# Mutating a nanobody against the putative deoxyribonuclease YcfH

Our target is YcfH, a putative deoxyribonuclease from Verrucomicrobiota. The site on it consists mostly of loops, with positively charged side chains among aromatic and aliphatic ones.

Target sequence: MNLIDTHTHLDSFVRRGELPAALQRAAAAGVGRMITIGTDTDDWTLYRDLARDHPGTVAYTVGLHPCSVGEDWAARVGQLEAFWGGVRPVALGETGLDRFHLPKDNPTEAERIIGWQKAAFAEQLALAKKLGCPLVVHSRGAFAECVAMIDAAGVEWSRVVFHCFTEGPAEMAELVQRGGYGSFTGVLTYKSAEAVRAAALAQGLDRLMIETDAPYLTPMPHRGKPNEPAYLRHTAEFAAGVFGVSLERLAEVTTANAQRFFAI

Starting nanobody: DVQLVESGGGLVQPGGSLRLSCAASESIYDSDDMAWYRQGPGEQRELVAVIADGVFAEYADSVKGRFTISRDNAKNMVYLLMSNLRPEDTAVYYCNRNGLEPWGQGTQVTVSS

The predicted pose of the binder on its target:
Amino acid sequence: MNLIDTHTHLDSFVRRGELPAALQRAAAAGVGRMITIGTDTDDWTLYRDLARDHPGTVAYTVGLHPCSVGEDWAARVGQLEAFWGGVRPVALGETGLDRFHLPKDNPTEAERIIGWQKAAFAEQLALAKKLGCPLVVHSRGAFAECVAMIDAAGVEWSRVVFHCFTEGPAEMAELVQRGGYGSFTGVLTYKSAEAVRAAALAQGLDRLMIETDAPYLTPMPHRGKPNEPAYLRHTAEFAAGVFGVSLERLAEVTTANAQRFFAI
Amino acid sequence: DVQLVESGGGLVQPGGSLRLSCAASESIYDSDDMAWYRQGPGEQRELVAVIADGVFAEYADSVKGRFTISRDNAKNMVYLLMSNLRPEDTAVYYCNRNGLEPWGQGTQVTVSS
Repeated sequence: MNLIDTHTHLDSFVRRGELPAALQRAAAAGVGRMITIGTDTDDWTLYRDLARDHPGTVAYTVGLHPCSVGEDWAARVGQLEAFWGGVRPVALGETGLDRFHLPKDNPTEAERIIGWQKAAFAEQLALAKKLGCPLVVHSRGAFAECVAMIDAAGVEWSRVVFHCFTEGPAEMAELVQRGGYGSFTGVLTYKSAEAVRAAALAQGLDRLMIETDAPYLTPMPHRGKPNEPAYLRHTAEFAAGVFGVSLERLAEVTTANAQRFFAI
Repeated sequence: DVQLVESGGGLVQPGGSLRLSCAASESIYDSDDMAWYRQGPGEQRELVAVIADGVFAEYADSVKGRFTISRDNAKNMVYLLMSNLRPEDTAVYYCNRNGLEPWGQGTQVTVSS
């Protein structure tokens, strides 16, 4: 059995001196490969170096996360293309829009921040189109806006994944209609997440990808503790139940989907 | 590192209610598992409630139907509304992010007649 964690953030494990142990636990759980997702300039080079040092186990992306966007976003986004000249990222991301963290009691500042996010997202969409690479999208409180901007940019929808999909089946239908993807975290295992499970079913097993978003969003039964790539096994076991298939079948399909999507 | 400050504890009679608050020193993200733990005398900390994305809450069996966790990310606040309190709910209550250091000092809840 082999699983791929399509979205994790390994920087915290490196800082704590825990990465070797975390990778060993992941391998023991059947998680043989993972994609660590860049968010800002400081983790892009770290993750490139991890991918170089762990070939076949760690792949990486580079992108400017909407929550990392500031006034100097253009200078930071301008650094992204050079990464394709070395140990190559498997996608551009994490990029997109986050309205959830805007200052609700300062509308002027909120408008400034969302303006920067949209500009950075538009520039990264243009770059993804230029490079012909997969795109990993962050969307919080902004699903329709993200879809509209992706439509307008003319990127190939079959190269687009909305990570940590927590919308409902109607929103998933919008992605599927366009040929896009949603990937699912340990949120699938949460008792209150019926709409998320319905969205996963609406996408279907043949398009399903799974992720941890570690160290965040720990699946049952480990809620309240730090997440890690090894815990993808819990999400996979739960997803197998949701789809009415064996764990082995779930792992085979989701691994094939991830390999095809990220060309890994 | 985020600093977490718990407040709202106190002495309450059985059947009473309390609302605990947790203030974070910096932004908390929707993807963060924000949680309340409690620790009774001579016991280990136990998870009481956890919430991610403002809507995905889970509870210990001992508090289901009586406690409600919520969060206001714009204010960097996490809350625990405790109702129908019982003597066995007596503990120091701690707020935490993702199960990681650091832990705050906690807030004492005492339920006695």

Every complex here is modelled, so each binding outcome is a prediction rather than a measurement. Numbering runs sequentially along each chain, without an antibody scheme. Each variant is built on and compared with the reference, the best design so far.

## Phe56Leu

Would Phe56Leu tighten or loosen the predicted grip on the target? Loosen it, by a lot. In CDR2, Phe56 rests against the target's Thr166, Val187, Tyr190, Ser192 and Ala193, and makes a backbone hydrogen bond to Arg223. Leucine yields no reliable pose, perhaps because it cannot cover this patch as a flat ring does. We keep phenylalanine.

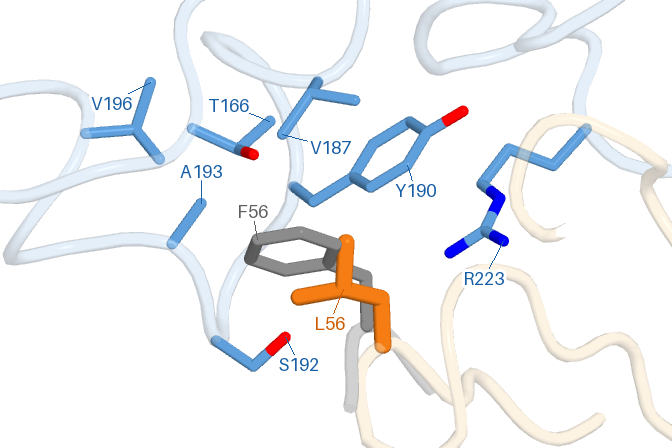
Phe56Leu, old side chain gray and new orange, with target residues including Thr166, Val187 and Tyr190 in blue. Each close-up shows one of several predicted models, with close polar atoms joined by dashes; the description keeps to bonds found in a majority of the models.

## Asp33Ser/Glu58Ala

True or false: Asp33Ser/Glu58Ala strengthens predicted binding. False; it gets far weaker, and we drop both mutations. Asp33 in CDR1 forms a salt bridge with the target's Arg223, while Glu58 in CDR2 touches that arginine and hydrogen-bonds to the target backbone at Lys191. The variant cannot be placed with confidence. Removing two acids beside basic residues plausibly hurts, but we cannot divide the blame.

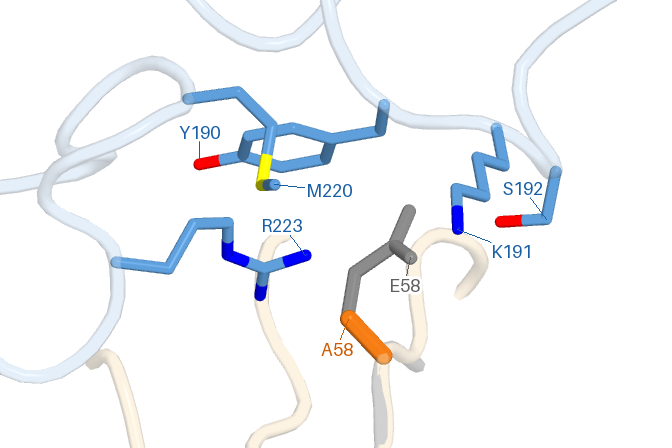
Glu58Ala near target Lys191 and Arg223, with the variant laid onto the earlier pose.

## Val50Ser

Would the Val50Ser variant be expected to bind better or worse than the reference? Neither; about the same, so valine stays. This CDR2 position trades packing against the target's Arg223 for a hydrogen bond to it. Nearby binder residues gain contacts, while Phe56 loses its backbone hydrogen bond, and the changes may simply cancel.

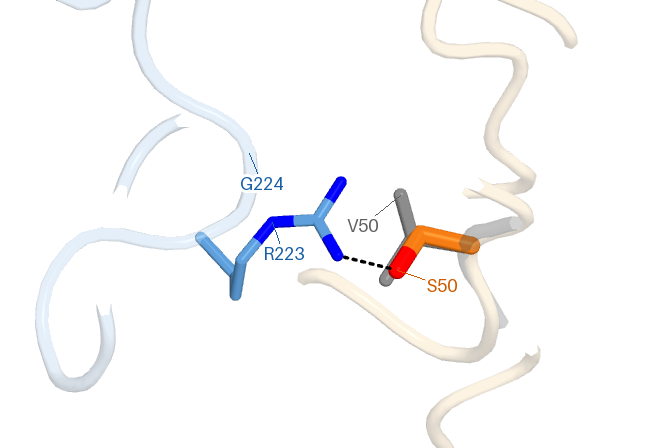
Val50Ser beside target Arg223 and Gly224.

## Gly99Leu

Does Gly99Leu tighten or loosen the modelled hold? It loosens it. Gly99 in CDR3 only grazes the target's Gly224, Lys225 and Pro226, and with leucine no dependable pose emerges. There may be no room for a side chain, or the loop may need glycine's flexibility. Glycine remains.

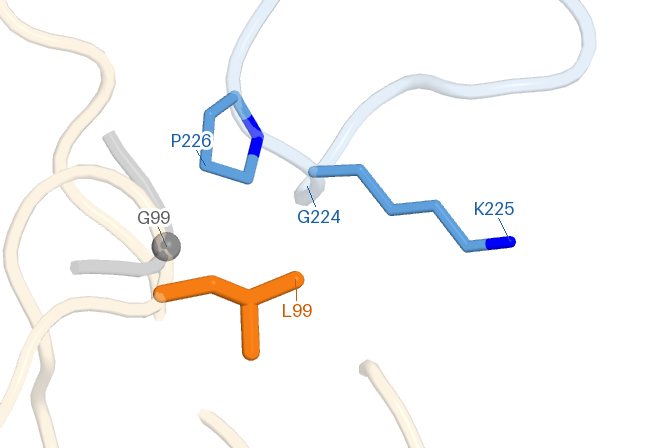
Gly99Leu beside target Gly224, Lys225 and Pro226.

## Leu100Trp

True or false: Leu100Trp strengthens computed binding. True, it improves. Leu100 in CDR3 lies against only the target's Pro226, whereas tryptophan also reaches Pro215 and Tyr216. Aromatic rings pack well on prolines, which probably outweighs the loss of a salt bridge between binder Asp53 and target Arg140. This variant becomes the reference.

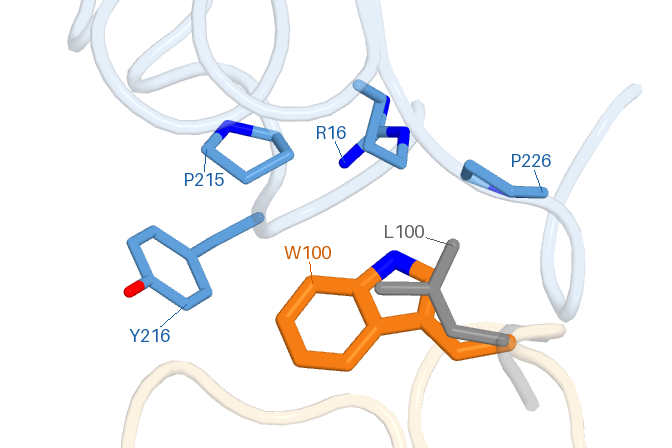
Leu100Trp among target Arg16, Pro215, Tyr216 and Pro226.

## Ile28Ser/Phe56Trp

Should we expect Ile28Ser/Phe56Trp to bind better or worse than the reference? Better, and both mutations carry forward. Ile28 in CDR1 just brushes the target's His101, and serine makes no lasting contact. Trp56 touches fewer target residues than phenylalanine but keeps Thr166, Val187, Tyr190 and the backbone bond to Arg223.

Elsewhere, binder Asp53 regains its salt bridge and Asp33 bonds to the target backbone at Leu217, while binder Tyr29 and Asp30 lose contacts with target His101. The larger ring may suit its patch, but neither mutation is tested alone.

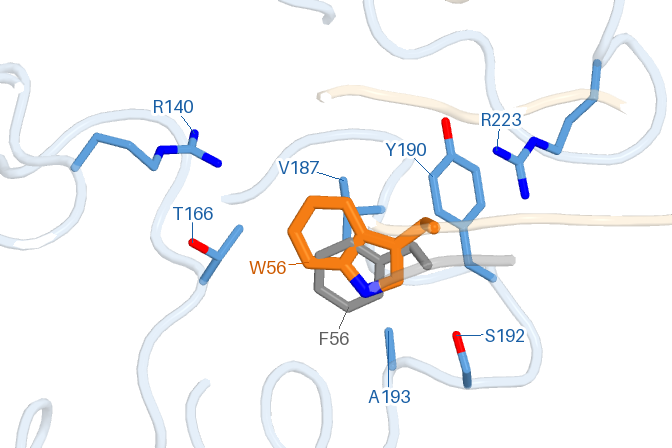
Phe56Trp with target residues including Thr166, Val187, Tyr190 and Arg223.

## Ala52Glu

Would Ala52Glu tighten or loosen the predicted grip? Loosen it sharply, so alanine stays. Ala52 in CDR2 sits against the target's Tyr190; glutamate instead pairs with Arg140 and touches Leu217. Binder Asp33 also swaps its backbone partner for a salt bridge to target Arg223. These contacts do not explain so large a loss, though crowding another acid beside the binder's Asp53 could be costly.

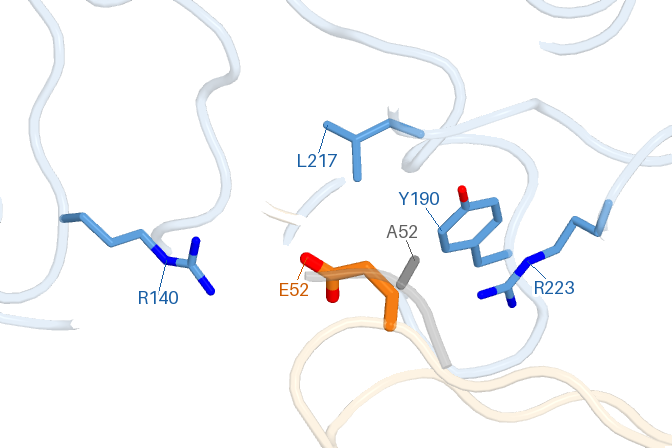
Ala52Glu among target Arg140, Tyr190, Leu217 and Arg223.

## Asp33Leu/Asn98Gln

True or false: Asp33Leu/Asn98Gln strengthens modelled binding. False; it becomes much weaker, and neither mutation is kept. Asp33 hydrogen-bonds to the target backbone at Leu217, and Asn98 in CDR3 to target Thr218 and the backbone of Gly224 and Lys225. The variant adopts a different pose without these bonds, both new side chains leaning on target Tyr216. Either mutation could be responsible.

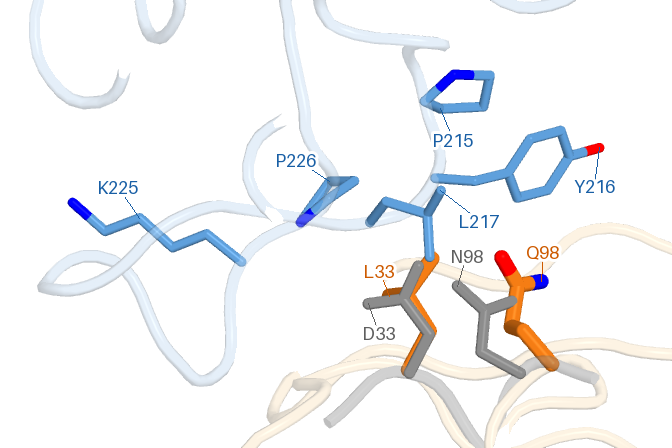
Asp33Leu/Asn98Gln near target Tyr216, Leu217 and Pro226, with the old binder laid onto the new pose.

## Asp30Gly

Is Asp30Gly predicted to bind better or worse than the reference? Neither; about the same. In this reference, Asp30 of CDR1 hardly reaches the target's His101, and glycine has no steady partner, so there seems little to lose. We keep aspartate.

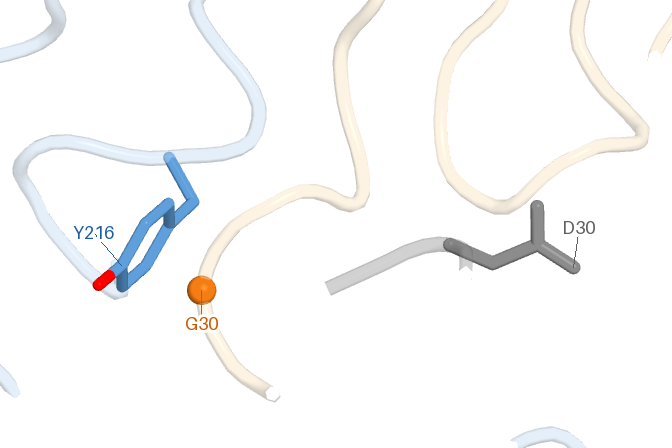
Asp30Gly near target Tyr216, with the old binder laid onto the new pose.

## Glu101Tyr

Would Glu101Tyr tighten or loosen the computed hold? Neither, likely. Glu101 in CDR3 skims the target's Arg16, and tyrosine finds no consistent contact. Binder Trp100 gains contacts with target Ser12, Phe13 and Arg16, without evident benefit. The reference stands.

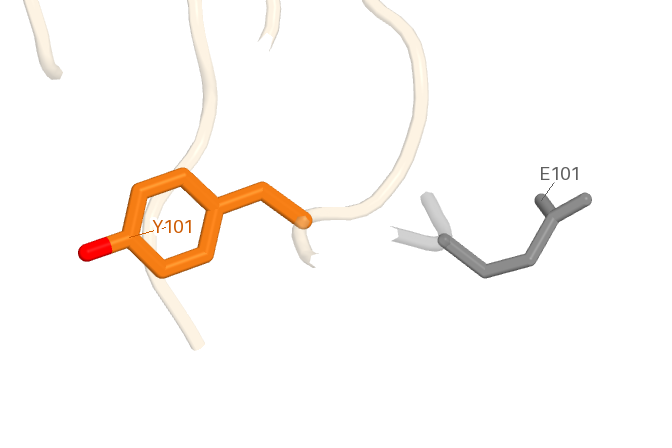
Glu101Tyr, with the old binder laid onto the new pose and no target residue close enough to draw.

## Glu101Gln

True or false: Glu101Gln strengthens predicted binding. False; it is essentially unchanged, and glutamate stays. Glutamine touches the target's Arg16 just as lightly. Together with the tyrosine result, this suggests that the charge here contributes little.

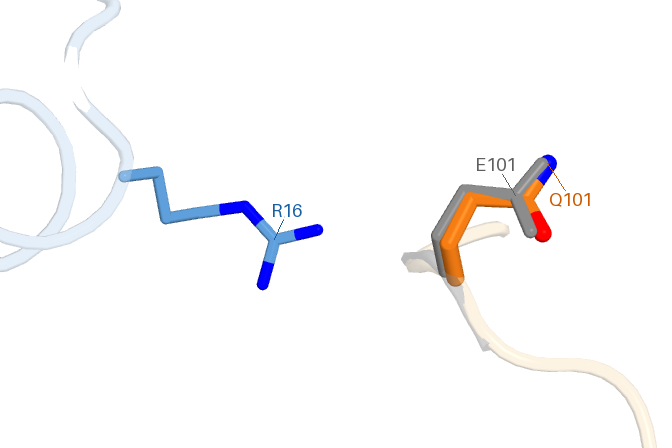
Glu101Gln beside target Arg16.

## Asp53Trp

Would Asp53Trp be expected to bind better or worse than the reference? Better, and we adopt it. This CDR2 position gives up its salt bridge with the target's Arg140, and tryptophan lies against that arginine along with Cys164, Thr166 and Leu217. Covering this broader surface is apparently worth more than the charge pair.

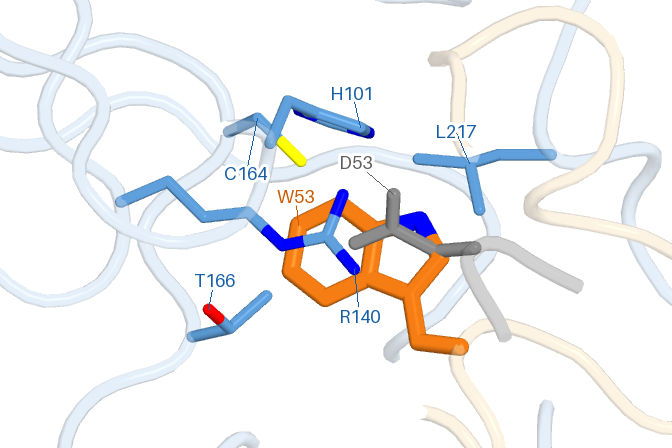
Asp53Trp with target residues including Arg140, Cys164, Thr166 and Leu217.

## Val50Tyr

Does Val50Tyr tighten or loosen the modelled grip? It loosens it, so valine remains. Both side chains press on the target's Arg223. Binder Trp56 loses its backbone bond to that arginine, but Val50Ser breaks the equivalent bond without penalty, so tyrosine's bulk is the likelier cause.

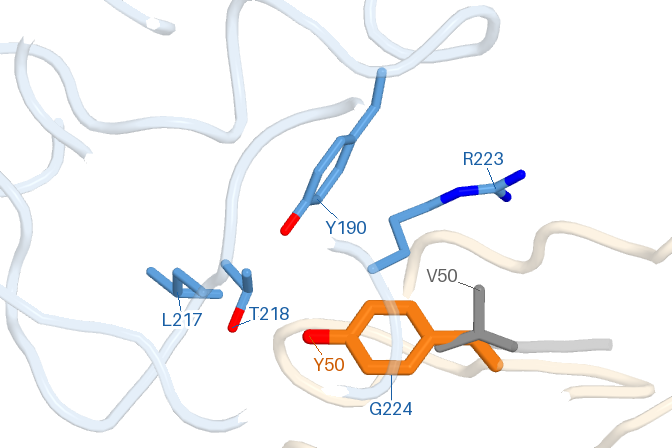
Val50Tyr near target Tyr190, Leu217 and Arg223.

## Asn98Leu

True or false: Asn98Leu strengthens computed binding. False; it is about the same, and we keep asparagine. Leucine gives up the hydrogen bonds to the target's Thr218, Gly224 and Lys225 but packs against the latter two, which may compensate. Losing these bonds alone therefore seems unlikely to explain the Asp33Leu/Asn98Gln result.

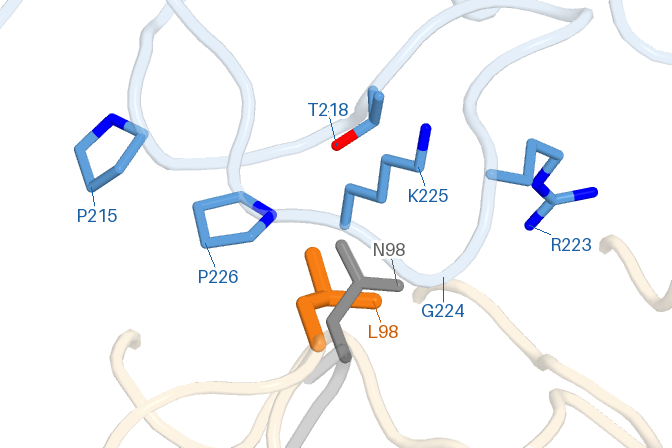
Asn98Leu near target Thr218, Gly224 and Lys225.

## Ile28Ser/Asp53Trp/Phe56Trp/Leu100Trp

The best design overall carries these four mutations and is predicted to bind far better than the start, with a confidently modelled interface.

Final nanobody: DVQLVESGGGLVQPGGSLRLSCAASESSYDSDDMAWYRQGPGEQRELVAVIAWGVWAEYADSVKGRFTISRDNAKNMVYLLMSNLRPEDTAVYYCNRNGWEPWGQGTQVTVSS

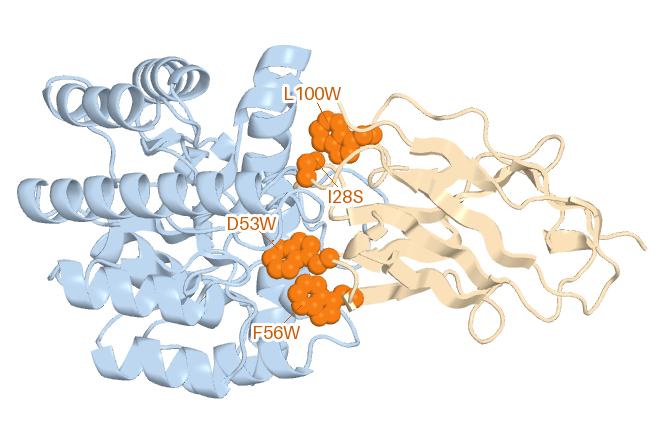
The whole final complex, target pale blue and binder pale orange, with side chains that differ from the start as orange spheres.

So what does this target want? The predictions favor broad aromatic side chains at three binder positions: 53 against the target's Arg140, Cys164 and Leu217; 56 against its Thr166, Val187 and Tyr190; and 100 against its Pro215 and Pro226. Tryptophan helps on its own at 53 and 100, while at 56 its gain is seen only alongside Ile28Ser.

Around these, the predictions favor keeping the binder compact at 50, 52 and 99, and retaining Asp33 and Glu58, although those acids are changed only in double mutants. Binder positions 30, 98 and 101 tolerate the single mutations tried. The modelled outcomes argue against leucine at 56 or 99, tyrosine at 50, and glutamate at 52, even though it offers a new salt bridge.